The starting design is a nanobody modelled against helices of famh-136, a FAM161 homolog from Rhabditida. Every structure and binding outcome here is a computed prediction, untested in any assay.

Target: MSNSTMEATQMKVKLAVDEMIDDLDKTYLRDMQKSMFQCSARCCDNKKTTRDAVENCVESCNDGMKKAQGYLEKELGGLQDQLSRCAMTCYDKLVQQFGPDVNKYSESQKLSFNEKLDSCVSVCADDHIKLIPAIKKRFAKNT

Starting nanobody: EVQLVESGGGVVQPGGSLRLSCVASRIIVSRNIMAWYRQTPGNQRDWLATIYPSGSTEYADSVKGRFTVSRDNAKNTVYLQMNSLRPEDTALYYCRDKFGFYWGQGTLVTVSS

Predicted structure:
Amino acid sequence: MSNSTMEATQMKVKLAVDEMIDDLDKTYLRDMQKSMFQCSARCCDNKKTTRDAVENCVESCNDGMKKAQGYLEKELGGLQDQLSRCAMTCYDKLVQQFGPDVNKYSESQKLSFNEKLDSCVSVCADDHIKLIPAIKKRFAKNT
Amino acid sequence: EVQLVESGGGVVQPGGSLRLSCVASRIIVSRNIMAWYRQTPGNQRDWLATIYPSGSTEYADSVKGRFTVSRDNAKNTVYLQMNSLRPEDTALYYCRDKFGFYWGQGTLVTVSS
């Protein structure tokens, strides 16, 4: 019961994040990937160089993409951490309101607790989805 | 980035036992609501067990009395002890903080004779 509403909230966040990632791919990462492959192909053109030189050349071609992917992973981890903290604050406040012994709540209390928790976490989700434009701007400036 | 790594799955006979592990790297398991889930092909993930920051636990009716969730705060690890395993327990098992929105790869448990 509470899991189905919470699952809908979690899906909303996931879909918004997936949309952001797709947009960053189309706007920035795909061109970087194309450039990376073109650079790597040029590393292979000169058959007078050693195998080690080619591998080093190819590795240097990858630096931009590695940095961009690492930055995106950092931003996504931070978003998840912040959302989890917001949701746990919702939970902690409700435990203070209803009492610390969650296992002893009446059925009426369980229903009320879960409804309030789901509502509070939905607000957390909406607030964190609003951070996506800022994440996209920081990605553009740092990659 | 991988935040939770499930392990300990394998093949076991009916009536057997397994202990699954979930090592967290980005969150502190003692400060979060941690949960175990499982999924069979073509079905939604089913909630199995929850451990709260207080140490209190909850279980789905289908596993109550057979499965025990616990944690080791020093190792930042959550465990699922599975006893009296049945063929219907065959599934991919996942660990996640309750409020998370991404799933890991999970660990496969197969119960067959």

Numbering is sequential along each chain, not by an antibody scheme. CDR3 supplies most contacts: F99 rests on target M6, A87, M88 and V121, and F101 on target V13, Q80 and L83. In CDR1, R26 forms a salt bridge with target D81.

Each mutant is built on and compared with the incumbent, the best design so far, initially this one. Edited residues are always the nanobody's, and their contact partners the target's.

## Mutant 1

Q: The edits are Y52L and S54H in CDR2, and F99Y. Y52 touches Y91, S54 has no steady partner, and F99 occupies its hydrophobic patch. How should the mutant rank?

A: About level in predicted binding, so the incumbent stays. H54 packs against Y91 and V102 and hydrogen-bonds to Y91, while Y99 bonds to D118. But L52 leaves Y91 and Y99 leaves M88, so gains and losses may cancel.

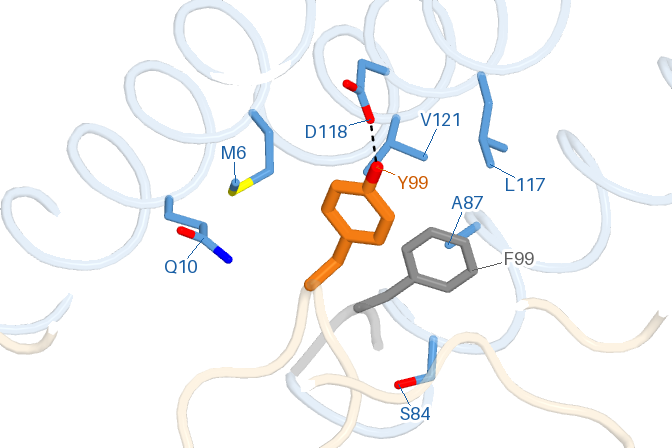
F99Y near target M6, A87 and D118, with the old side chain gray, the new orange and target residues blue. The close-ups each come from a single predicted structure, whose polar contacts are dashed; the text counts only contacts that most of the models share.

## Mutant 2

Q: Y52F, P53Y and G100Q alter contacts with Y91, M88 (faint) and Q10 (through a backbone hydrogen bond), respectively. Beneficial, detrimental or neutral?

A: Strongly detrimental, by prediction. No reliable pose emerges. Replacing proline and glycine may distort both loops.

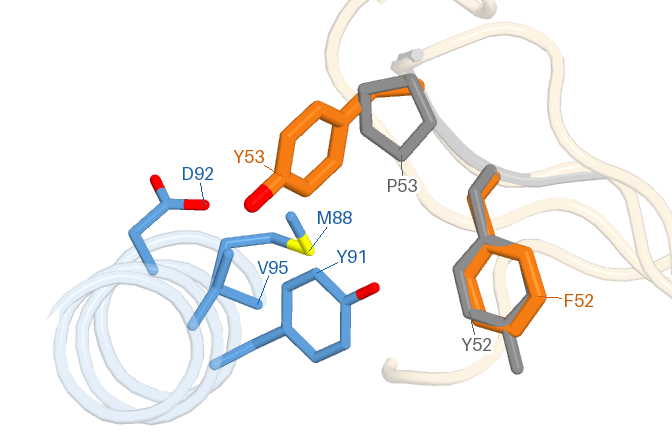
P53Y and Y52F laid onto the earlier pose, near target M88 and Y91.

## Mutant 3

Q: Next come I33L and Y52R. CDR1's I33 touches M88 and Y91, and Y52 touches Y91. Would dropping this mutant mean missing a better binder?

A: Yes, it is predicted to bind better and becomes the incumbent. L33 keeps both partners, while R52 reaches V102 and hydrogen-bonds to N103. That polar reach may help, though neither edit is tested alone.

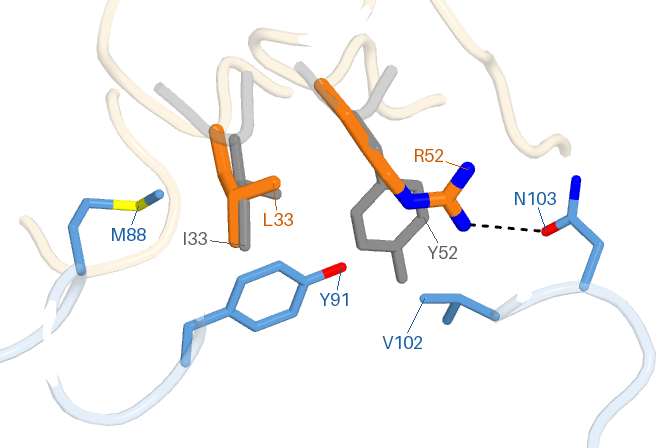
I33L and Y52R with target M88, Y91, V102 and N103.

## Mutant 4

Q: L33S, R52Q and Y102L change the contacts just described, plus CDR3's Y102, which touches K14 and V17 and bonds to D18. Should we anticipate weaker binding?

A: No, better binding is anticipated, and all three edits carry forward. S33 only grazes M88, and Q52 settles on Y91. L102 packs against L76 and Q80, with a backbone hydrogen bond to Q80, while the nanobody's F101 gains L79 and its own Q80 bond. Closer seating of CDR3 on this helix may explain the gain.

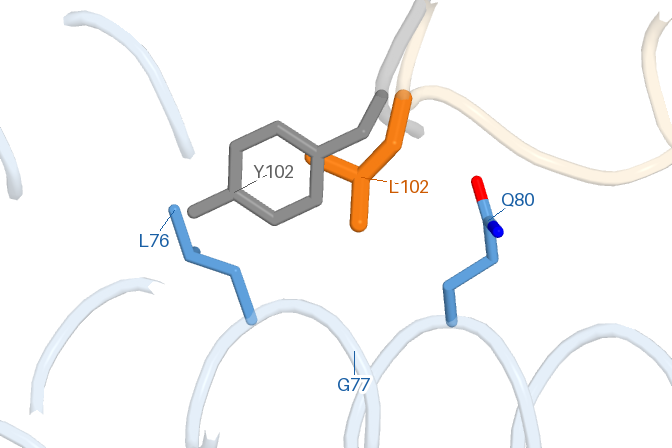
Y102L with target L76, G77 and Q80, the old binder laid onto the new pose.

## Mutant 5

Q: Where do R31K and F99R rank together? CDR1's R31 has a backbone hydrogen bond with R85, and F99 covers A87, M88 and V121.

A: Far below the incumbent in predicted binding. The pose changes, leaving K31 without a steady partner and R99 against Q10 and K14. A charge probably suits the hydrophobic patch poorly.

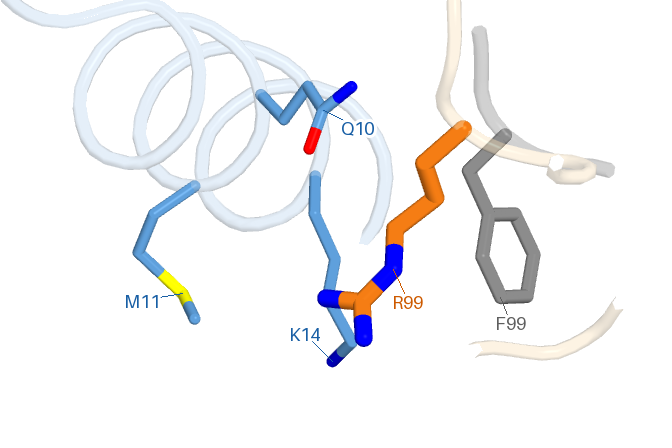
F99R with target Q10, M11 and K14, the old binder laid onto the new pose.

## Mutant 6

Q: Which label fits Q52Y, P53I and K98M? Q52 rests on Y91, P53 rests on M88, and CDR3's K98 brushes Q10.

A: Strongly detrimental in the model, with no trustworthy pose. The starting design accommodates Y52, so suspicion leans toward losing the rigid proline or the charged lysine.

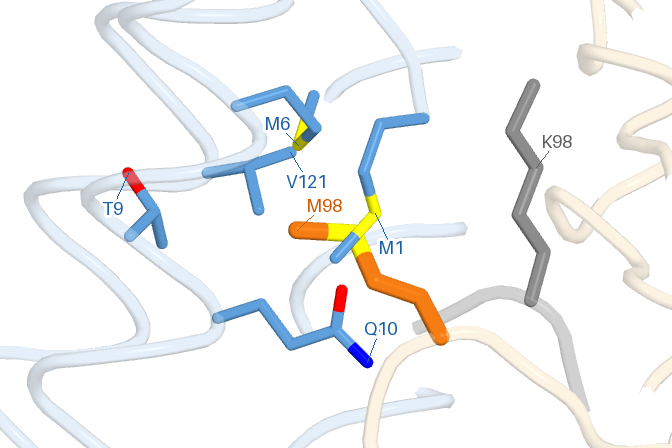
K98M near target M6, T9 and Q10.

## Mutant 7

Q: F99E and L102Q replace the residues covering A87, M88 and V121, and L76 and Q80. Would discarding this mutant cost us a better binder?

A: No, predicted binding falls sharply, and docking is uncertain. Both edits put polar groups where hydrophobic packing was, and burying glutamate is probably especially costly.

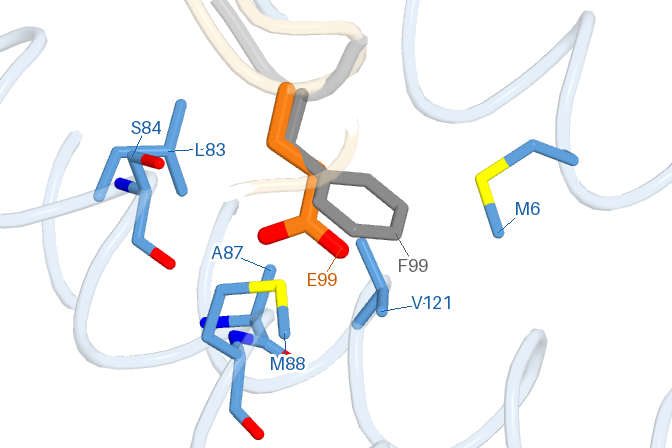
F99E laid onto the earlier pose, near target A87, M88 and V121.

## Mutant 8

Q: R26Y and N32Y both lie in CDR1. R26 touches G77 and pairs with D81, while N32 hydrogen-bonds to S84 and R85. Is weaker binding expected?

A: Yes, it is predicted to be weaker. Y32 bonds to D81 and packs against S84 and R85, but Y26 has no steady partner. The new contacts apparently cannot repay the lost salt bridge.

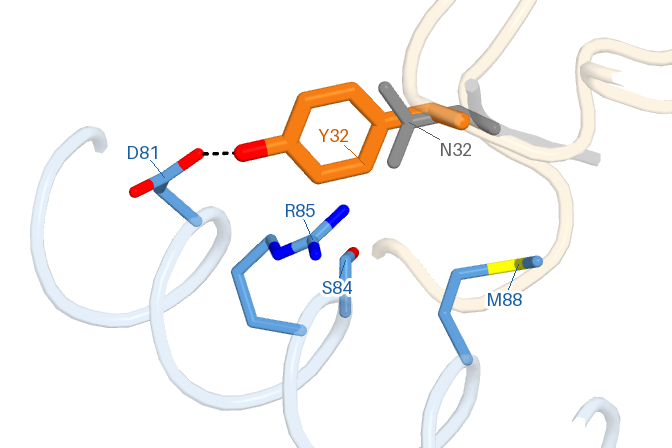
N32Y with target D81, S84, R85 and M88.

## Mutant 9

Q: How does F99Y with F101H rank? F99 covers its usual patch, and F101 spans V13, V17, L79, Q80 and L83.

A: Far below the incumbent, by prediction, with no dependable pose. Histidine is smaller and more polar than phenylalanine and may fill that largely hydrophobic site badly.

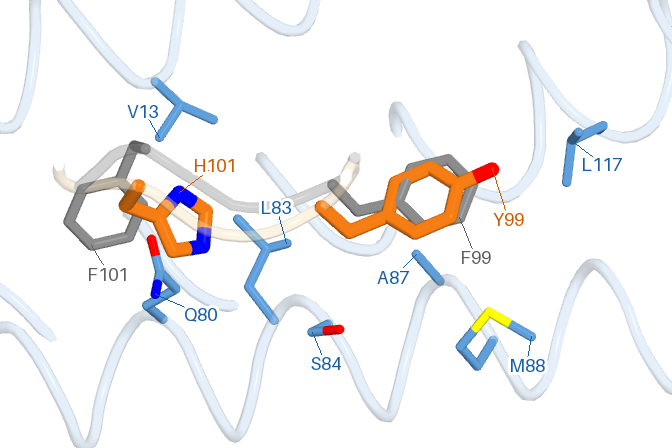
F101H and F99Y laid onto the earlier pose, near target V13, L83 and M88.

## Mutant 10

Q: R26Y, E58Y and F99Y change the D81 partner, a CDR2 residue without steady contacts, and the ring on M88. Beneficial, detrimental or neutral?

A: Predicted to be strongly detrimental, and the placement is unresolved. Removing the salt bridge again is a plausible contributor.

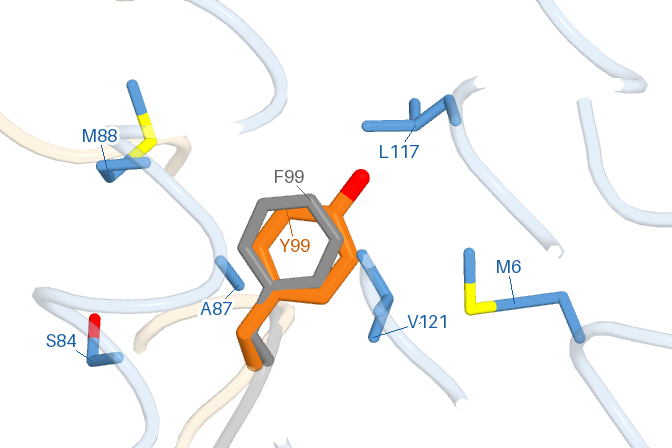
F99Y laid onto the earlier pose, near target A87, M88 and V121.

## Mutant 11

Q: R31Y and F101H alter the R85 contact and the ring between V13 and L83. Would skipping them forfeit a better binder?

A: No, computed binding is far worse, without a credible pose. F101H recurs from mutant 9, strengthening the suspicion that this site disfavors polarity.

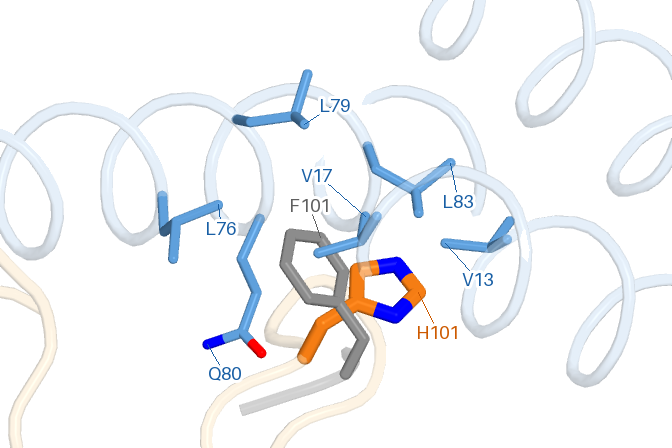
F101H laid onto the earlier pose, near target V13, V17, L79 and L83.

## Mutant 12

Q: R31T and F99Y change the residues meeting R85 and the M88 patch. Would one anticipate weaker binding?

A: Yes, much weaker in the model, with no settled pose. The contacts do not explain why.

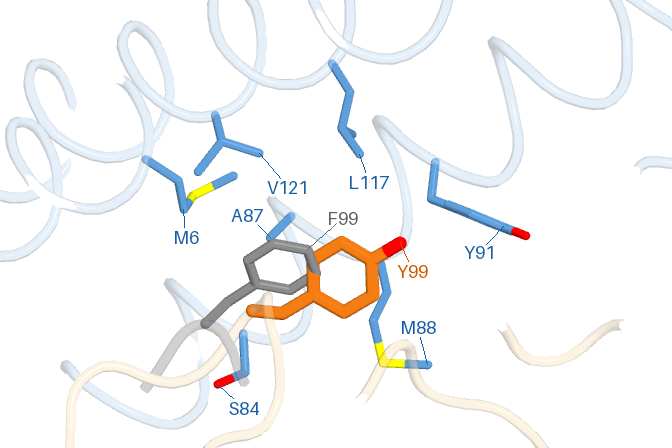
F99Y near target M6, A87, M88 and V121.

## Mutant 13

Q: Where do S56G and G100S rank? CDR2's S56 hydrogen-bonds to N103, and G100 scarcely reaches Q80.

A: Far lower in predicted binding, with docking uncertain. S56G removes a hydroxyl, and G100S may restrict a turn that needs glycine.

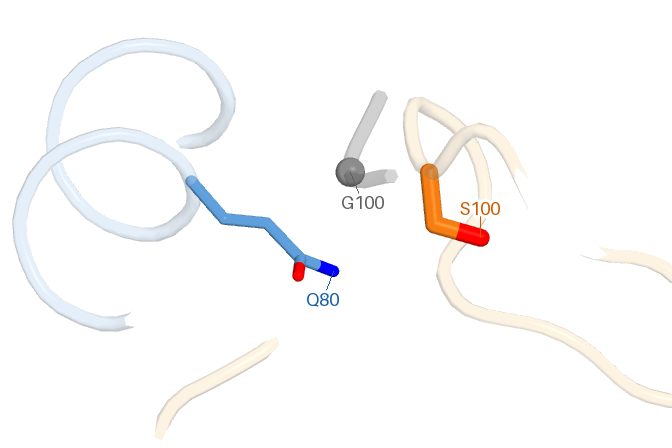
G100S beside target Q80.

## Mutant 14

Q: R31K and F101V revisit the R85 contact and the site lined by V13, V17, L79 and L83. Which label applies?

A: Strongly detrimental, by prediction, with no reliable pose. Valine is hydrophobic but probably too short to span the site, and K31 may also contribute.

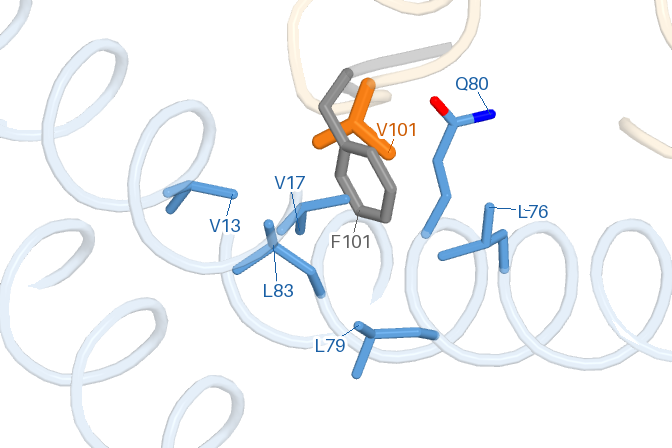
F101V laid onto the earlier pose, near target V13, V17, L79 and L83.

## Mutant 15

Q: K98Y and L102Y replace a light touch on Q10 and packing against L76 and Q80. Would dropping them lose a better binder?

A: No, predicted binding declines steeply, and no pose is convincing. Restoring Y102 may undo mutant 4's seating, and Y98 may crowd the loop.

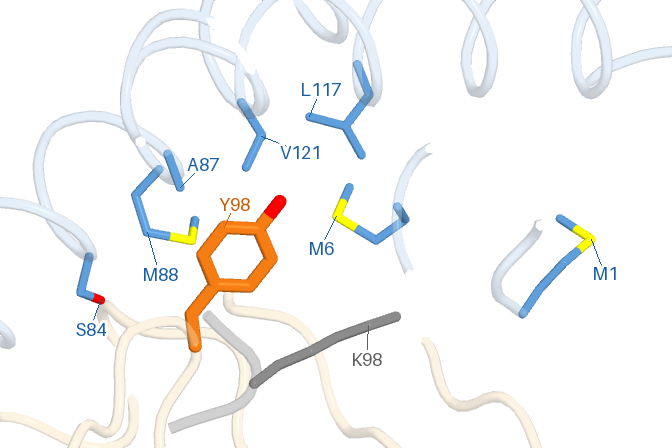
K98Y laid onto the earlier pose, near target M6, A87 and M88.

## Mutant 16

Q: K98R and F99Y change the residue brushing Q10 and its neighbor on A87, M88 and V121. Is weaker binding anticipated?

A: No, binding is predicted to improve, giving a new incumbent. R98 hydrogen-bonds to N3 and makes a backbone bond with Q10, while Y99 keeps the patch and adds M6. The pair seems to recover contacts near the target's N-terminus, though the credit cannot be divided.

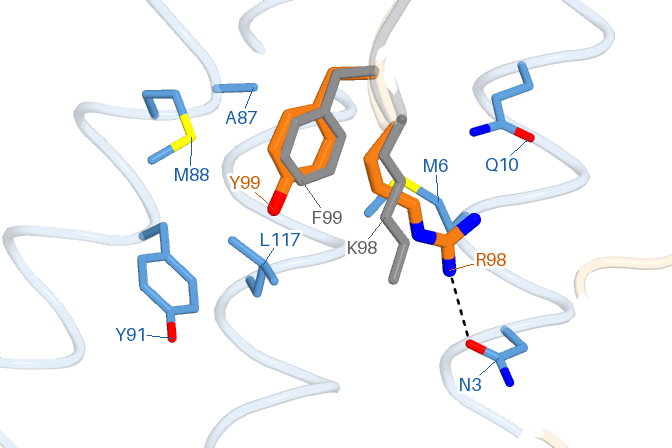
F99Y and K98R with target N3, M6, Q10 and M88.

## Mutant 17

Q: How do R96L and L102N rank? CDR3's R96 grazes Q10, and L102 lies against L76 and Q80.

A: Far below the incumbent in predicted binding, with no dependable pose. Asparagine probably cannot replace leucine's packing, though R96L may matter too.

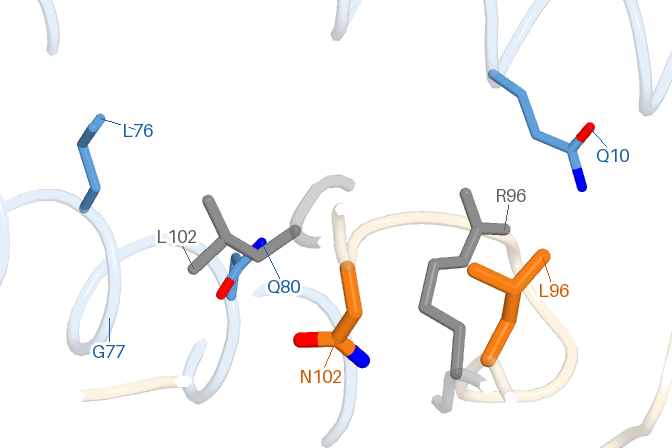
L102N and R96L near target Q10, L76 and Q80.

## What the target wants

The best design is mutant 16, carrying I33S, Y52Q, K98R, F99Y and Y102L relative to the start. It is predicted to bind far better than the start, with a confidently modelled interface.

Final nanobody: EVQLVESGGGVVQPGGSLRLSCVASRIIVSRNSMAWYRQTPGNQRDWLATIQPSGSTEYADSVKGRFTVSRDNAKNTVYLQMNSLRPEDTALYYCRDRYGFLWGQGTLVTVSS

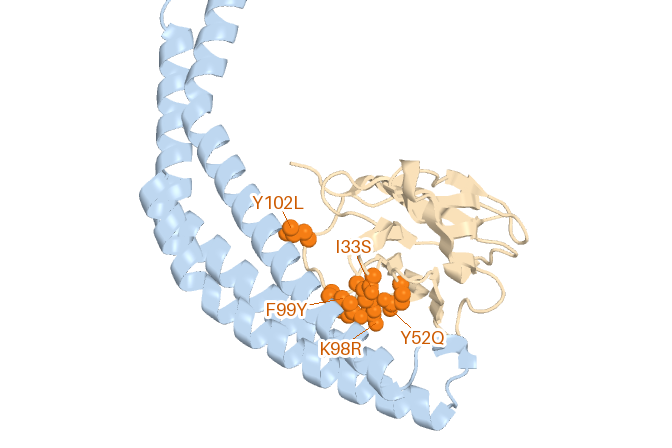
The final complex, with the target pale blue, the binder pale orange and side chains differing from the start as orange spheres.

The predictions favor three packing residues in CDR3: an aromatic ring at 99 over target M6, A87, M88 and V121; phenylalanine at 101 among target V13, V17, L79 and L83; and leucine at 102 against target L76 and Q80. Tyrosine at 99 is favored only alongside R98.

Around these, they favor polar pairings: nanobody R26 with target D81, N32 and D97 with target S84, and R98 with target N3 and Q10. Position 52, near target Y91, accepts several side chains.

They disfavor charge at 99, smaller or polar residues at 101, polar residues at 102, and replacing nanobody R26, R31, P53 or G100. Every mutant combines edits, so these single-position preferences remain inferences.